A tryptophan, set in a loop near the N terminus, was the most distinctive residue of the site considered here, with a broad ring system suited to both packing and hydrogen bonding. It belonged to ribosome modulation factor from Pseudomonas, and the binder designed against that protein was a nanobody (VHH).

Target sequence: MAVDLPIPAPSGFDCWNRSLQGAFKKGVLAFLDGKPVSDCPYRDKRKDDGRLSWSRSYITAWHSGYQHCQRQQEAASE

Starting nanobody: EVQLVESGGGLVQAGGSLRLSCVASGIGSLMLMNAWYRQPPGNERDWVATIDIDDTSYADSVKGRFTVSRDNAKNTLYLQMNSLEPEDTATYYCWDMFNSIWGQGTLVTVSS

Predicted starting complex, target first:
């Protein structure tokens, strides 16, 4: 059962991990509320050596949601 | 369902180069957060490189020799491996974080 979005979801969103869907949605909502990208609530909790981690994946999901929404609004205004 | 298929592995002499490819196909194949791992014979799977939107990272053992890249129009992840050493011998795996899937792996053998 996929998380509901206030904008059209990206292709394959329903197949993602539900927690990543939630983080993506928070990014969408942050953009719609006019918040800056620095408002991302997620932090990588491990000493970062560049490898993928679940905590880092929430950051990526949030930014992807923010950017997805931003790109859709930019396309509509052109 | 997303599937990942690696290719480009083979036998190469030390000092040589190979380019590995990982093609994503199926519903949900959009690549956002991907990595290469490798499993040397008789050892655990080790992280090699990560690509995340526009950011890349490398394990210390491969920095300067390996380059990860992605072509989102082709849903393809690449690993360019230069200056190969016998210690690079392993099965190389592609990983997609958002879909939580691995490829089947491609074997790289570096002979001295």
């Amino acid at each position: 059962m996929a998380v509901d979005l206030p904008i059209p979801a990206p292709s394959g969103f329903d197949c993602w991990n539900r927690s990543l869907q939630g983080a993506f949605k928070k990014g969408v909502l942050a953009f719609l509320d006019g918040k800056p990208v620095s408002d991302c609530p997620y932090r990588d909790k491990r000493k970062d050596d560049g490898r993928l981690s679940w905590s880092r994946s929430y950051i990526t999901a949030w930014h992807s949601g923010y950017q997805h929404c931003q790109r859709q609004q930019e396309a509509a205004s052109e | 369902e997303v599937q990942l298929v690696e290719s480009g592995g083979g036998l190469v002499q030390a000092g040589g180069s190979l380019r590995l490819s990982c093609v994503a196909s199926g519903i949900g194949s959009l690549m956002l957060m991907n990595a290469w791992y490798r499993q040397p014979p008789g050892n655990e799977r080790d992280w090699v490189a990560t690509i995340d939107i526009d950011d890349t990272s490398y394990a210390d053992s491969v920095k300067g020799r390996f380059t990860v890249s992605r072509d989102n129009a082709k849903n393809t992840l690449y690993l360019q491996m230069n200056s190969l050493e016998p210690e690079d011998t392993a099965t190389y795996y592609c990983w997609d974080m958002f879909n939580s899937i691995w490829g089947q792996g491609t074997l790289v053998t570096v002979s001295s």

Every structure and verdict here came from computed predictions of the interface, and no affinity was measured. Residues were numbered sequentially along each chain, without an antibody numbering scheme. Each mutant carried one substitution and was compared with the working design, meaning the best up to that point. At first this was the starting nanobody, which could not be placed on the target with confidence.

The first mutant, N34->D in the binder's CDR1, was predicted to be damaging. It exchanged a neutral amide for a negative carboxylate of almost the same shape. Neither version had a reliable pose, so no contact could explain the difference.

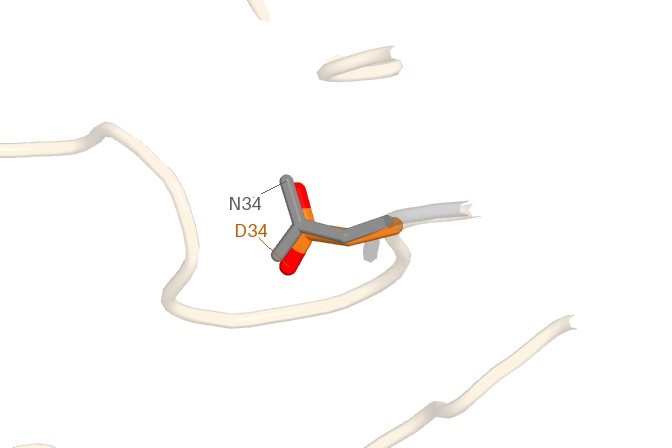
N34->D is shown with the old binder laid onto the new pose, the old side chain gray and the new one orange, and no target residue (blue in close-ups) near enough to draw. Each close-up shows one of several predicted models, with close polar atoms joined by dashes; a bond that most other predictions lack is treated as absent in the text.

In CDR2, D52->Q was predicted to be damaging. Glutamine removed a negative charge and lengthened the side chain, and the binder's placement stayed uncertain.

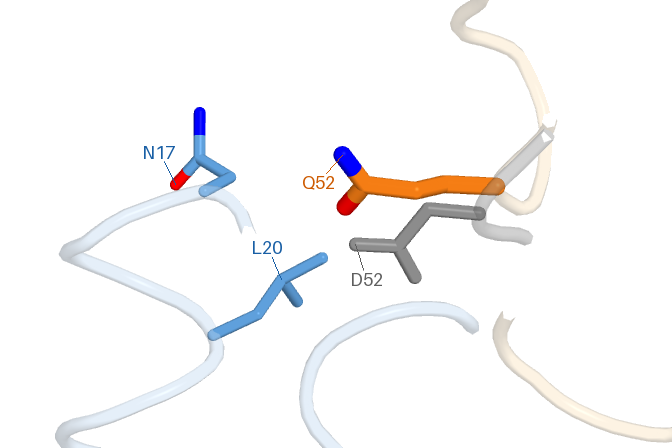
D52->Q is shown with target N17 and L20, the old binder laid onto the new pose.

The prediction for D52->H was also a damaging one. An imidazole ring replaced the carboxylate, again with no trustworthy contacts to interpret.

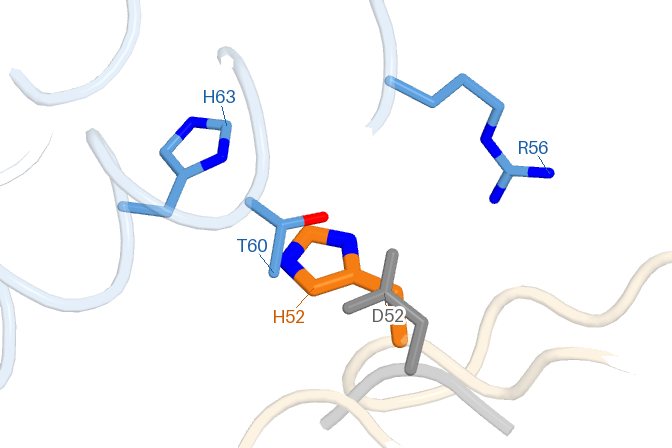
D52->H is shown beside target R56, T60 and H63.

F98->W, in CDR3, was predicted to be damaging. The side chain stayed aromatic but grew larger and gained a hydrogen-bond donor, and the complex remained poorly defined.

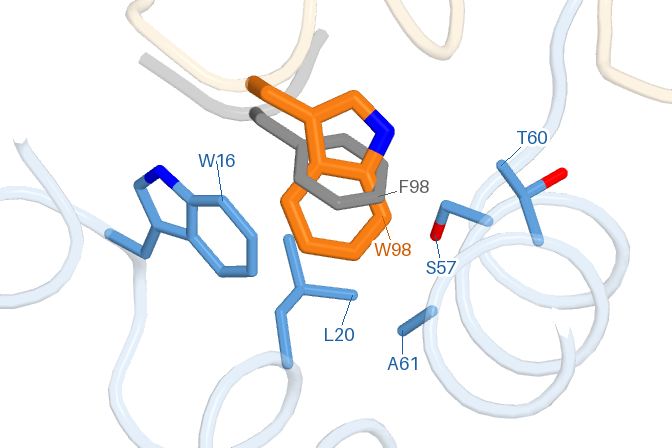
F98->W is shown among target W16, L20, S57, T60 and A61.

F98->I was likewise predicted to do damage. A branched aliphatic group replaced the flat ring without settling where the nanobody sat.

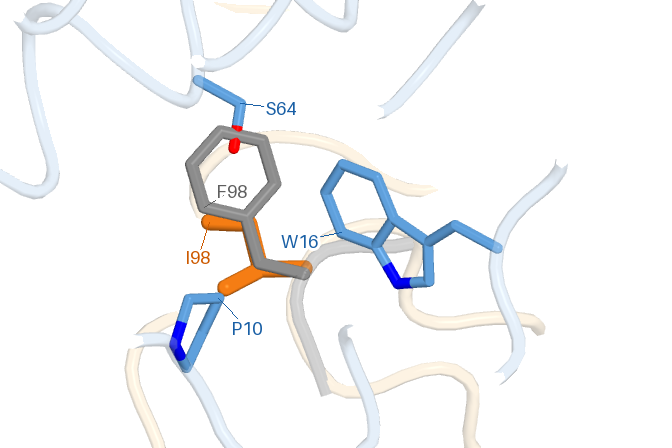
F98->I is shown with target P10, W16 and S64, the old binder superposed on the new pose.

Back in CDR1, A35->Q came out as damaging in the prediction. A methyl group gave way to a longer polar arm, but the pose was too doubtful to implicate either size or polarity.

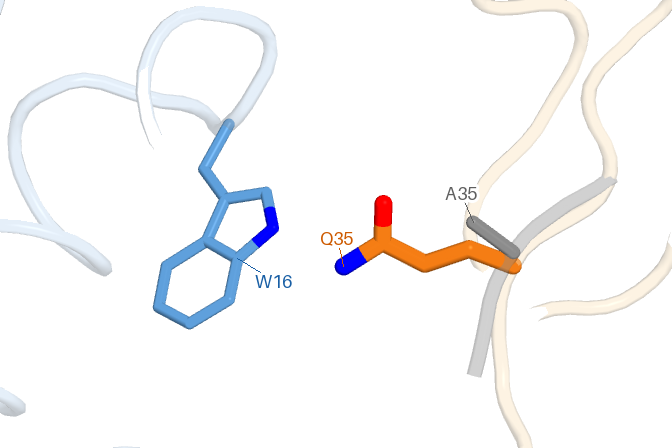
A35->Q is shown with target W16, the old binder laid onto the new pose.

Next door, N34->A was predicted to be damaging. Removing the amide, like charging it, left the binder without a dependable orientation.

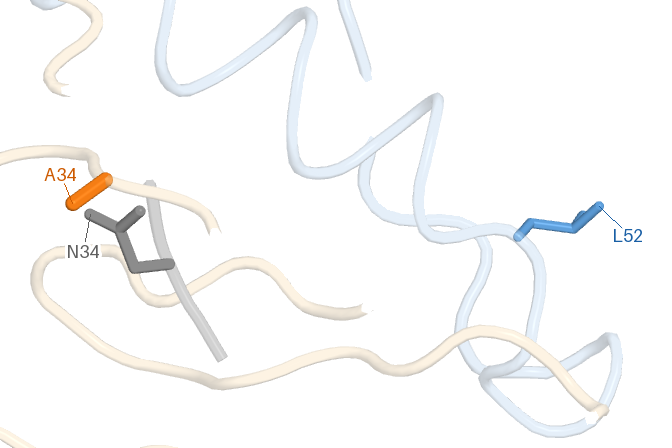
N34->A is shown near target L52.

For M33->R, also in CDR1, the predicted effect was damaging. A flexible hydrophobic side chain became a positively charged one, and no credible interface emerged. The starting sequence therefore remained the working design.

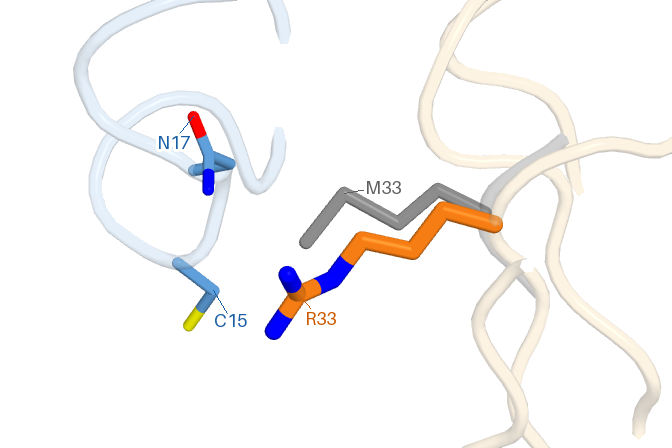
M33->R is shown with target C15 and N17, the old binder superposed on the new pose.

D54->F, in CDR2, was predicted to be advantageous. Whereas the aspartate had no reliable placement, the phenylalanine lay against I59, T60 and H63 on a target helix, in a complex now modelled with confidence. An aromatic ring could cover the isoleucine, the threonine methyl and the histidine ring without the cost of stripping water from a charge, which probably explained the gain. F54 was carried forward in the working design.

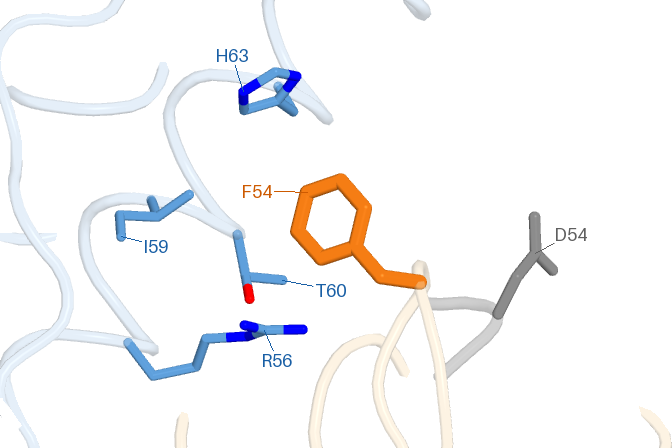
D54->F is shown with target R56, I59, T60 and H63, the old binder laid onto the new pose.

On this new background, F98->V was predicted to be severely damaging. Binder F98 had nestled among target W16, L20, T60 and A61, while its backbone formed a hydrogen bond with the backbone of target N17. It thus joined two stretches of the target that were far apart in sequence. With valine the whole pose became uncertain, plausibly because so short a side chain could not span them.

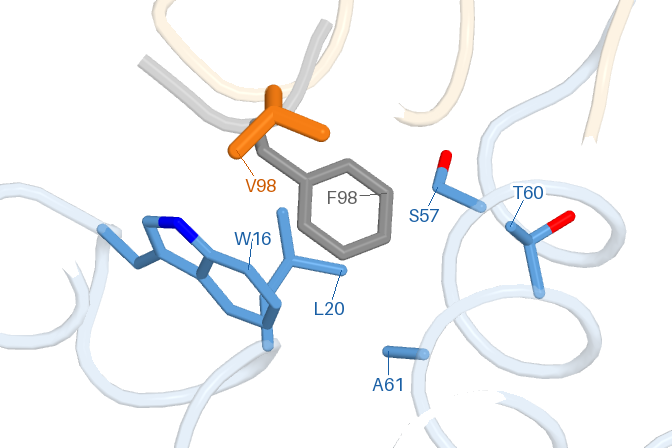
F98->V is shown among target W16, L20, S57, T60 and A61.

The prediction for F98->L was strongly damaging too. Leucine kept the hydrophobic character and reached farther than valine, yet the binder again lost its defined placement. Hydrophobicity alone seemed insufficient beside target W16, where a flat ring could offer aromatic packing.

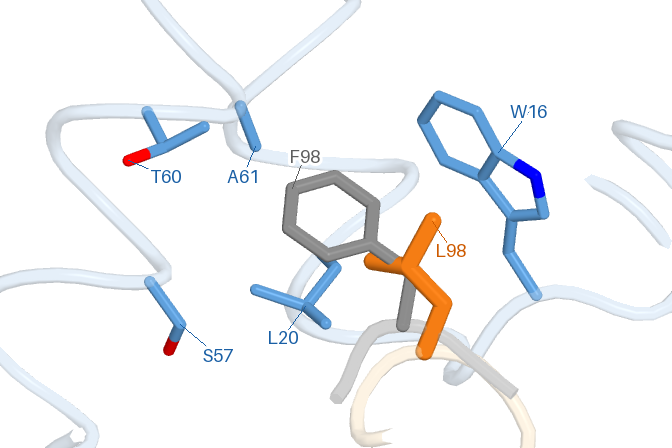
F98->L is shown with target W16, L20, S57, T60 and A61.

D52->N, in CDR2, was predicted to be damaging. The binder's aspartate had formed a salt bridge with target R56, whereas asparagine only grazed target R56 and T60. Because the two side chains were nearly the same size, the comparison pointed to charge. The earlier glutamine and histidine mutants had also lacked that charge, although their uncertain poses made them weaker evidence.

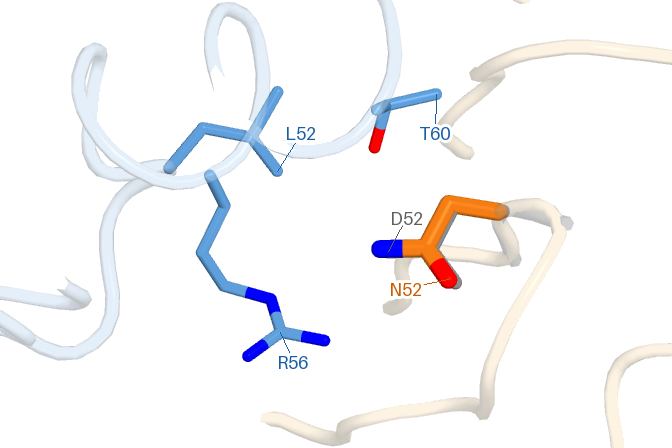
D52->N is shown beside target L52, R56 and T60.

At the neighbouring position, I53->T was predicted to be damaging. Binder I53 had rested against target T60 and H63, while the smaller, more polar threonine made only glancing contact with target T60 and S64. Binder D52 gained some packing against target R56, but apparently too little to make up for the lost nonpolar cover on the helix.

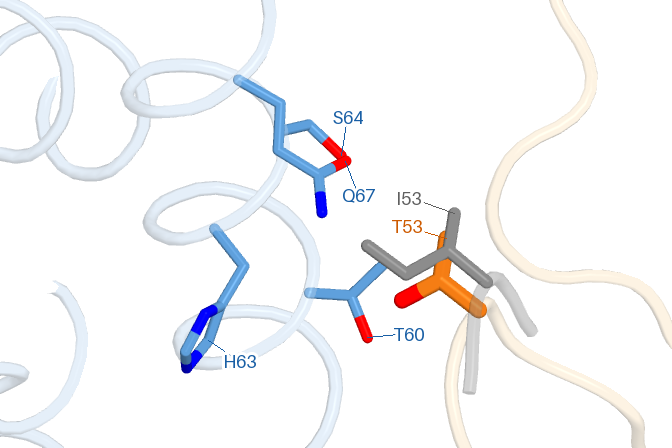
I53->T is shown with target T60, H63, S64 and Q67.

F98->Y, in CDR3, was predicted to be highly damaging. Tyrosine preserved the ring and added only a hydroxyl, yet the arrangement around target W16, L20, T60 and A61 could no longer be modelled reliably. A reasonable inference was that this largely nonpolar niche had no room, or no partner, for a polar tip.

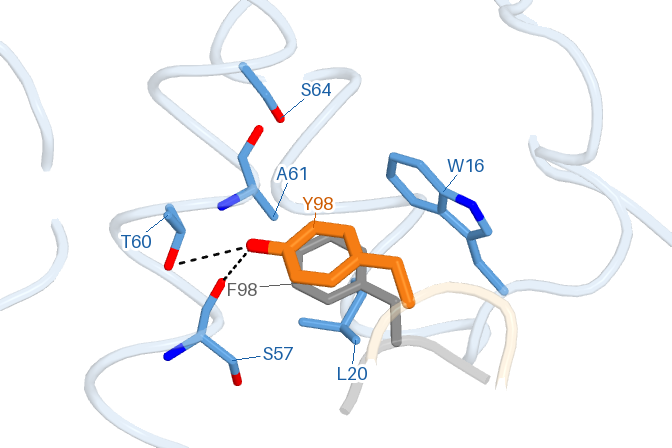
F98->Y is shown among target W16, L20, S57, T60, A61 and S64.

With F98->S, the predicted damage was again large. Small, polar serine offered almost none of the ring's packing surface, and confidence in the pose was lost. Taken with tryptophan and isoleucine on the starting background, these mutants suggested that the position needed phenylalanine's particular size, flatness and lack of polarity. The working design still carried only D54->F.

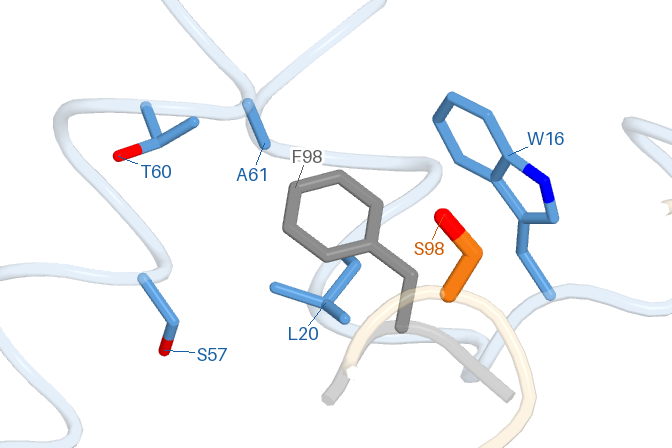
F98->S is shown with target W16, L20, S57, T60 and A61.

M33->Y, in CDR1, was predicted to be strongly advantageous. Methionine had touched target L52, R56, S57 and T60. Tyrosine gave up T60, kept the others and added a hydrogen bond to the backbone of target S53, in the loop leading into the helix. Elsewhere, binder framework residue V2 came to rest on target C15, while binder T50 lost its packing with target L52.

The likely benefit was a rigid ring that preserved most of the packing while holding a hydroxyl against an available backbone group. Arginine at this position could also have donated hydrogen bonds, but it was charged and flexible, and had been tried on a different background. Y33 joined F54 in the working design.

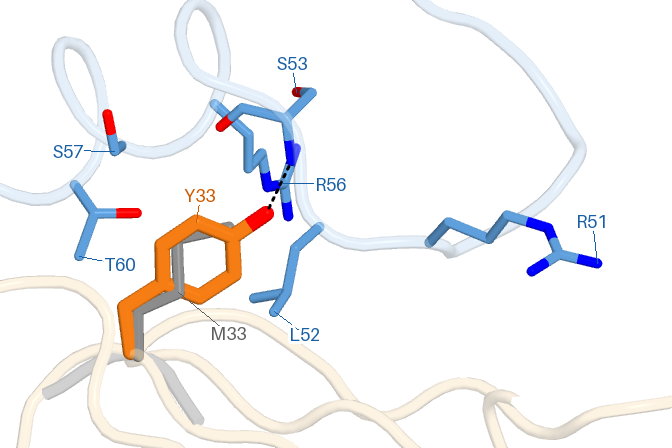
M33->Y is shown among target R51, L52, S53, R56, S57 and T60.

G28->Q, earlier in CDR1, was predicted to be advantageous. Glycine had only brushed target S11 and G12, whereas Q28 formed a hydrogen bond to target S11 through its own backbone. Binder S29 also gained a hydrogen bond to target W16, and binder T50 recovered its contact with target L52. Since the new bond at Q28 did not use the side chain, the substitution may have worked by restricting a flexible loop to a more suitable shape. Q28 was kept in the working design.

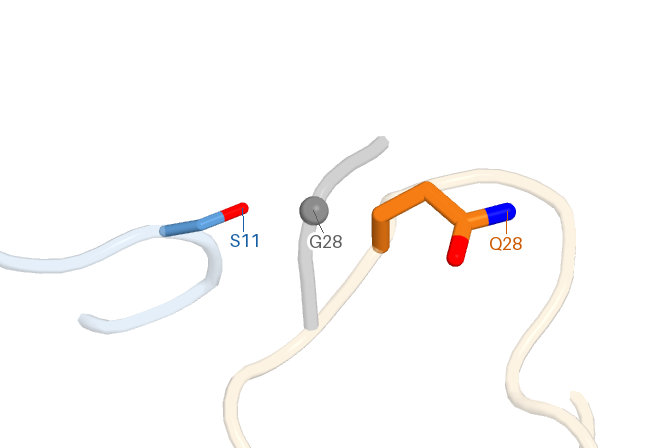
G28->Q is shown beside target S11.

In CDR2, F54->Y was predicted to be severely damaging. In the working design, binder F54 lay against target I59 and H63. Tyrosine stayed against H63 and formed hydrogen bonds with target H63 and Q67, but the I59 contact disappeared, as did the bond between binder S29 and target W16. Satisfying the hydroxyl may have drawn the ring off its hydrophobic partner and shifted the binder. New hydrogen bonds, which must first displace bonds to water, did not guarantee a better interface.

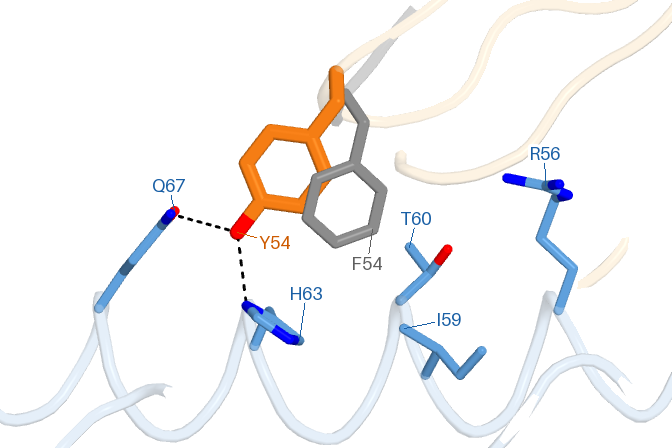
F54->Y is shown with target R56, I59, T60, H63 and Q67.

The best design overall was G28->Q/M33->Y/D54->F. Together these substitutions were predicted to be strongly advantageous over the start, and the interface was modelled with confidence.

Final nanobody: EVQLVESGGGLVQAGGSLRLSCVASGIQSLMLYNAWYRQPPGNERDWVATIDIFDTSYADSVKGRFTVSRDNAKNTLYLQMNSLEPEDTATYYCWDMFNSIWGQGTLVTVSS

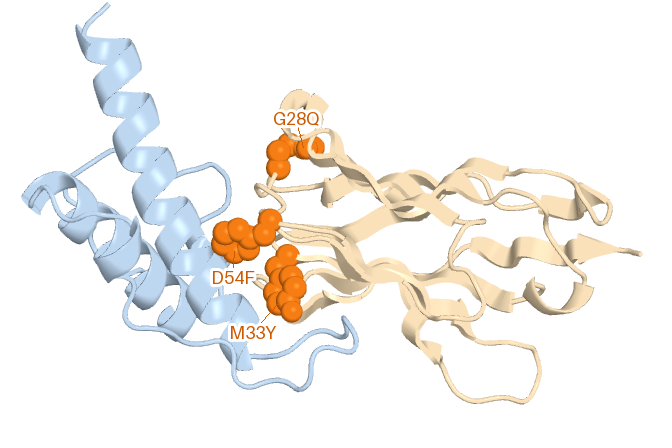
The whole final complex is shown with the target pale blue, the binder pale orange and the side chains that differ from the start as orange spheres.

What the predictions favored against this target was a binder that covered the helical face from R56 to S64 and held the loops beside it. Aromatic side chains were central. Binder position 98 called for phenylalanine among target W16, L20, T60 and A61, and position 54 for phenylalanine against target I59 and H63. Position 33 did best with tyrosine, which could lie on target L52, R56 and S57 while bonding to the backbone of S53. In CDR2, the predictions also preferred a negatively charged D52 opposite target R56 and a hydrophobic I53 over target T60 and H63.

Around this core, glutamine was favored over glycine at binder position 28, with the backbones of Q28 and L30 bonding to target S11, and binder S29 and L32 meeting target W16. Target L52 was surrounded by binder Y33, A35, Y37, T50 and W95. Binder W47 covered target G50 and R51, and binder M97 met target W54 and S57, although most of these supporting positions were never varied.

The changes to avoid, by these predictions, were any of the tested replacements for binder F98, loss of the charge at D52, a smaller polar residue at I53 and a hydroxyl on F54. On weaker evidence from uncertain poses, binder N34 and A35 were best left alone and arginine was unwelcome at position 33. Tyrosine was favored where it added a bond to the target's backbone, and the plain phenyl ring where the side chain had to cover nonpolar surface.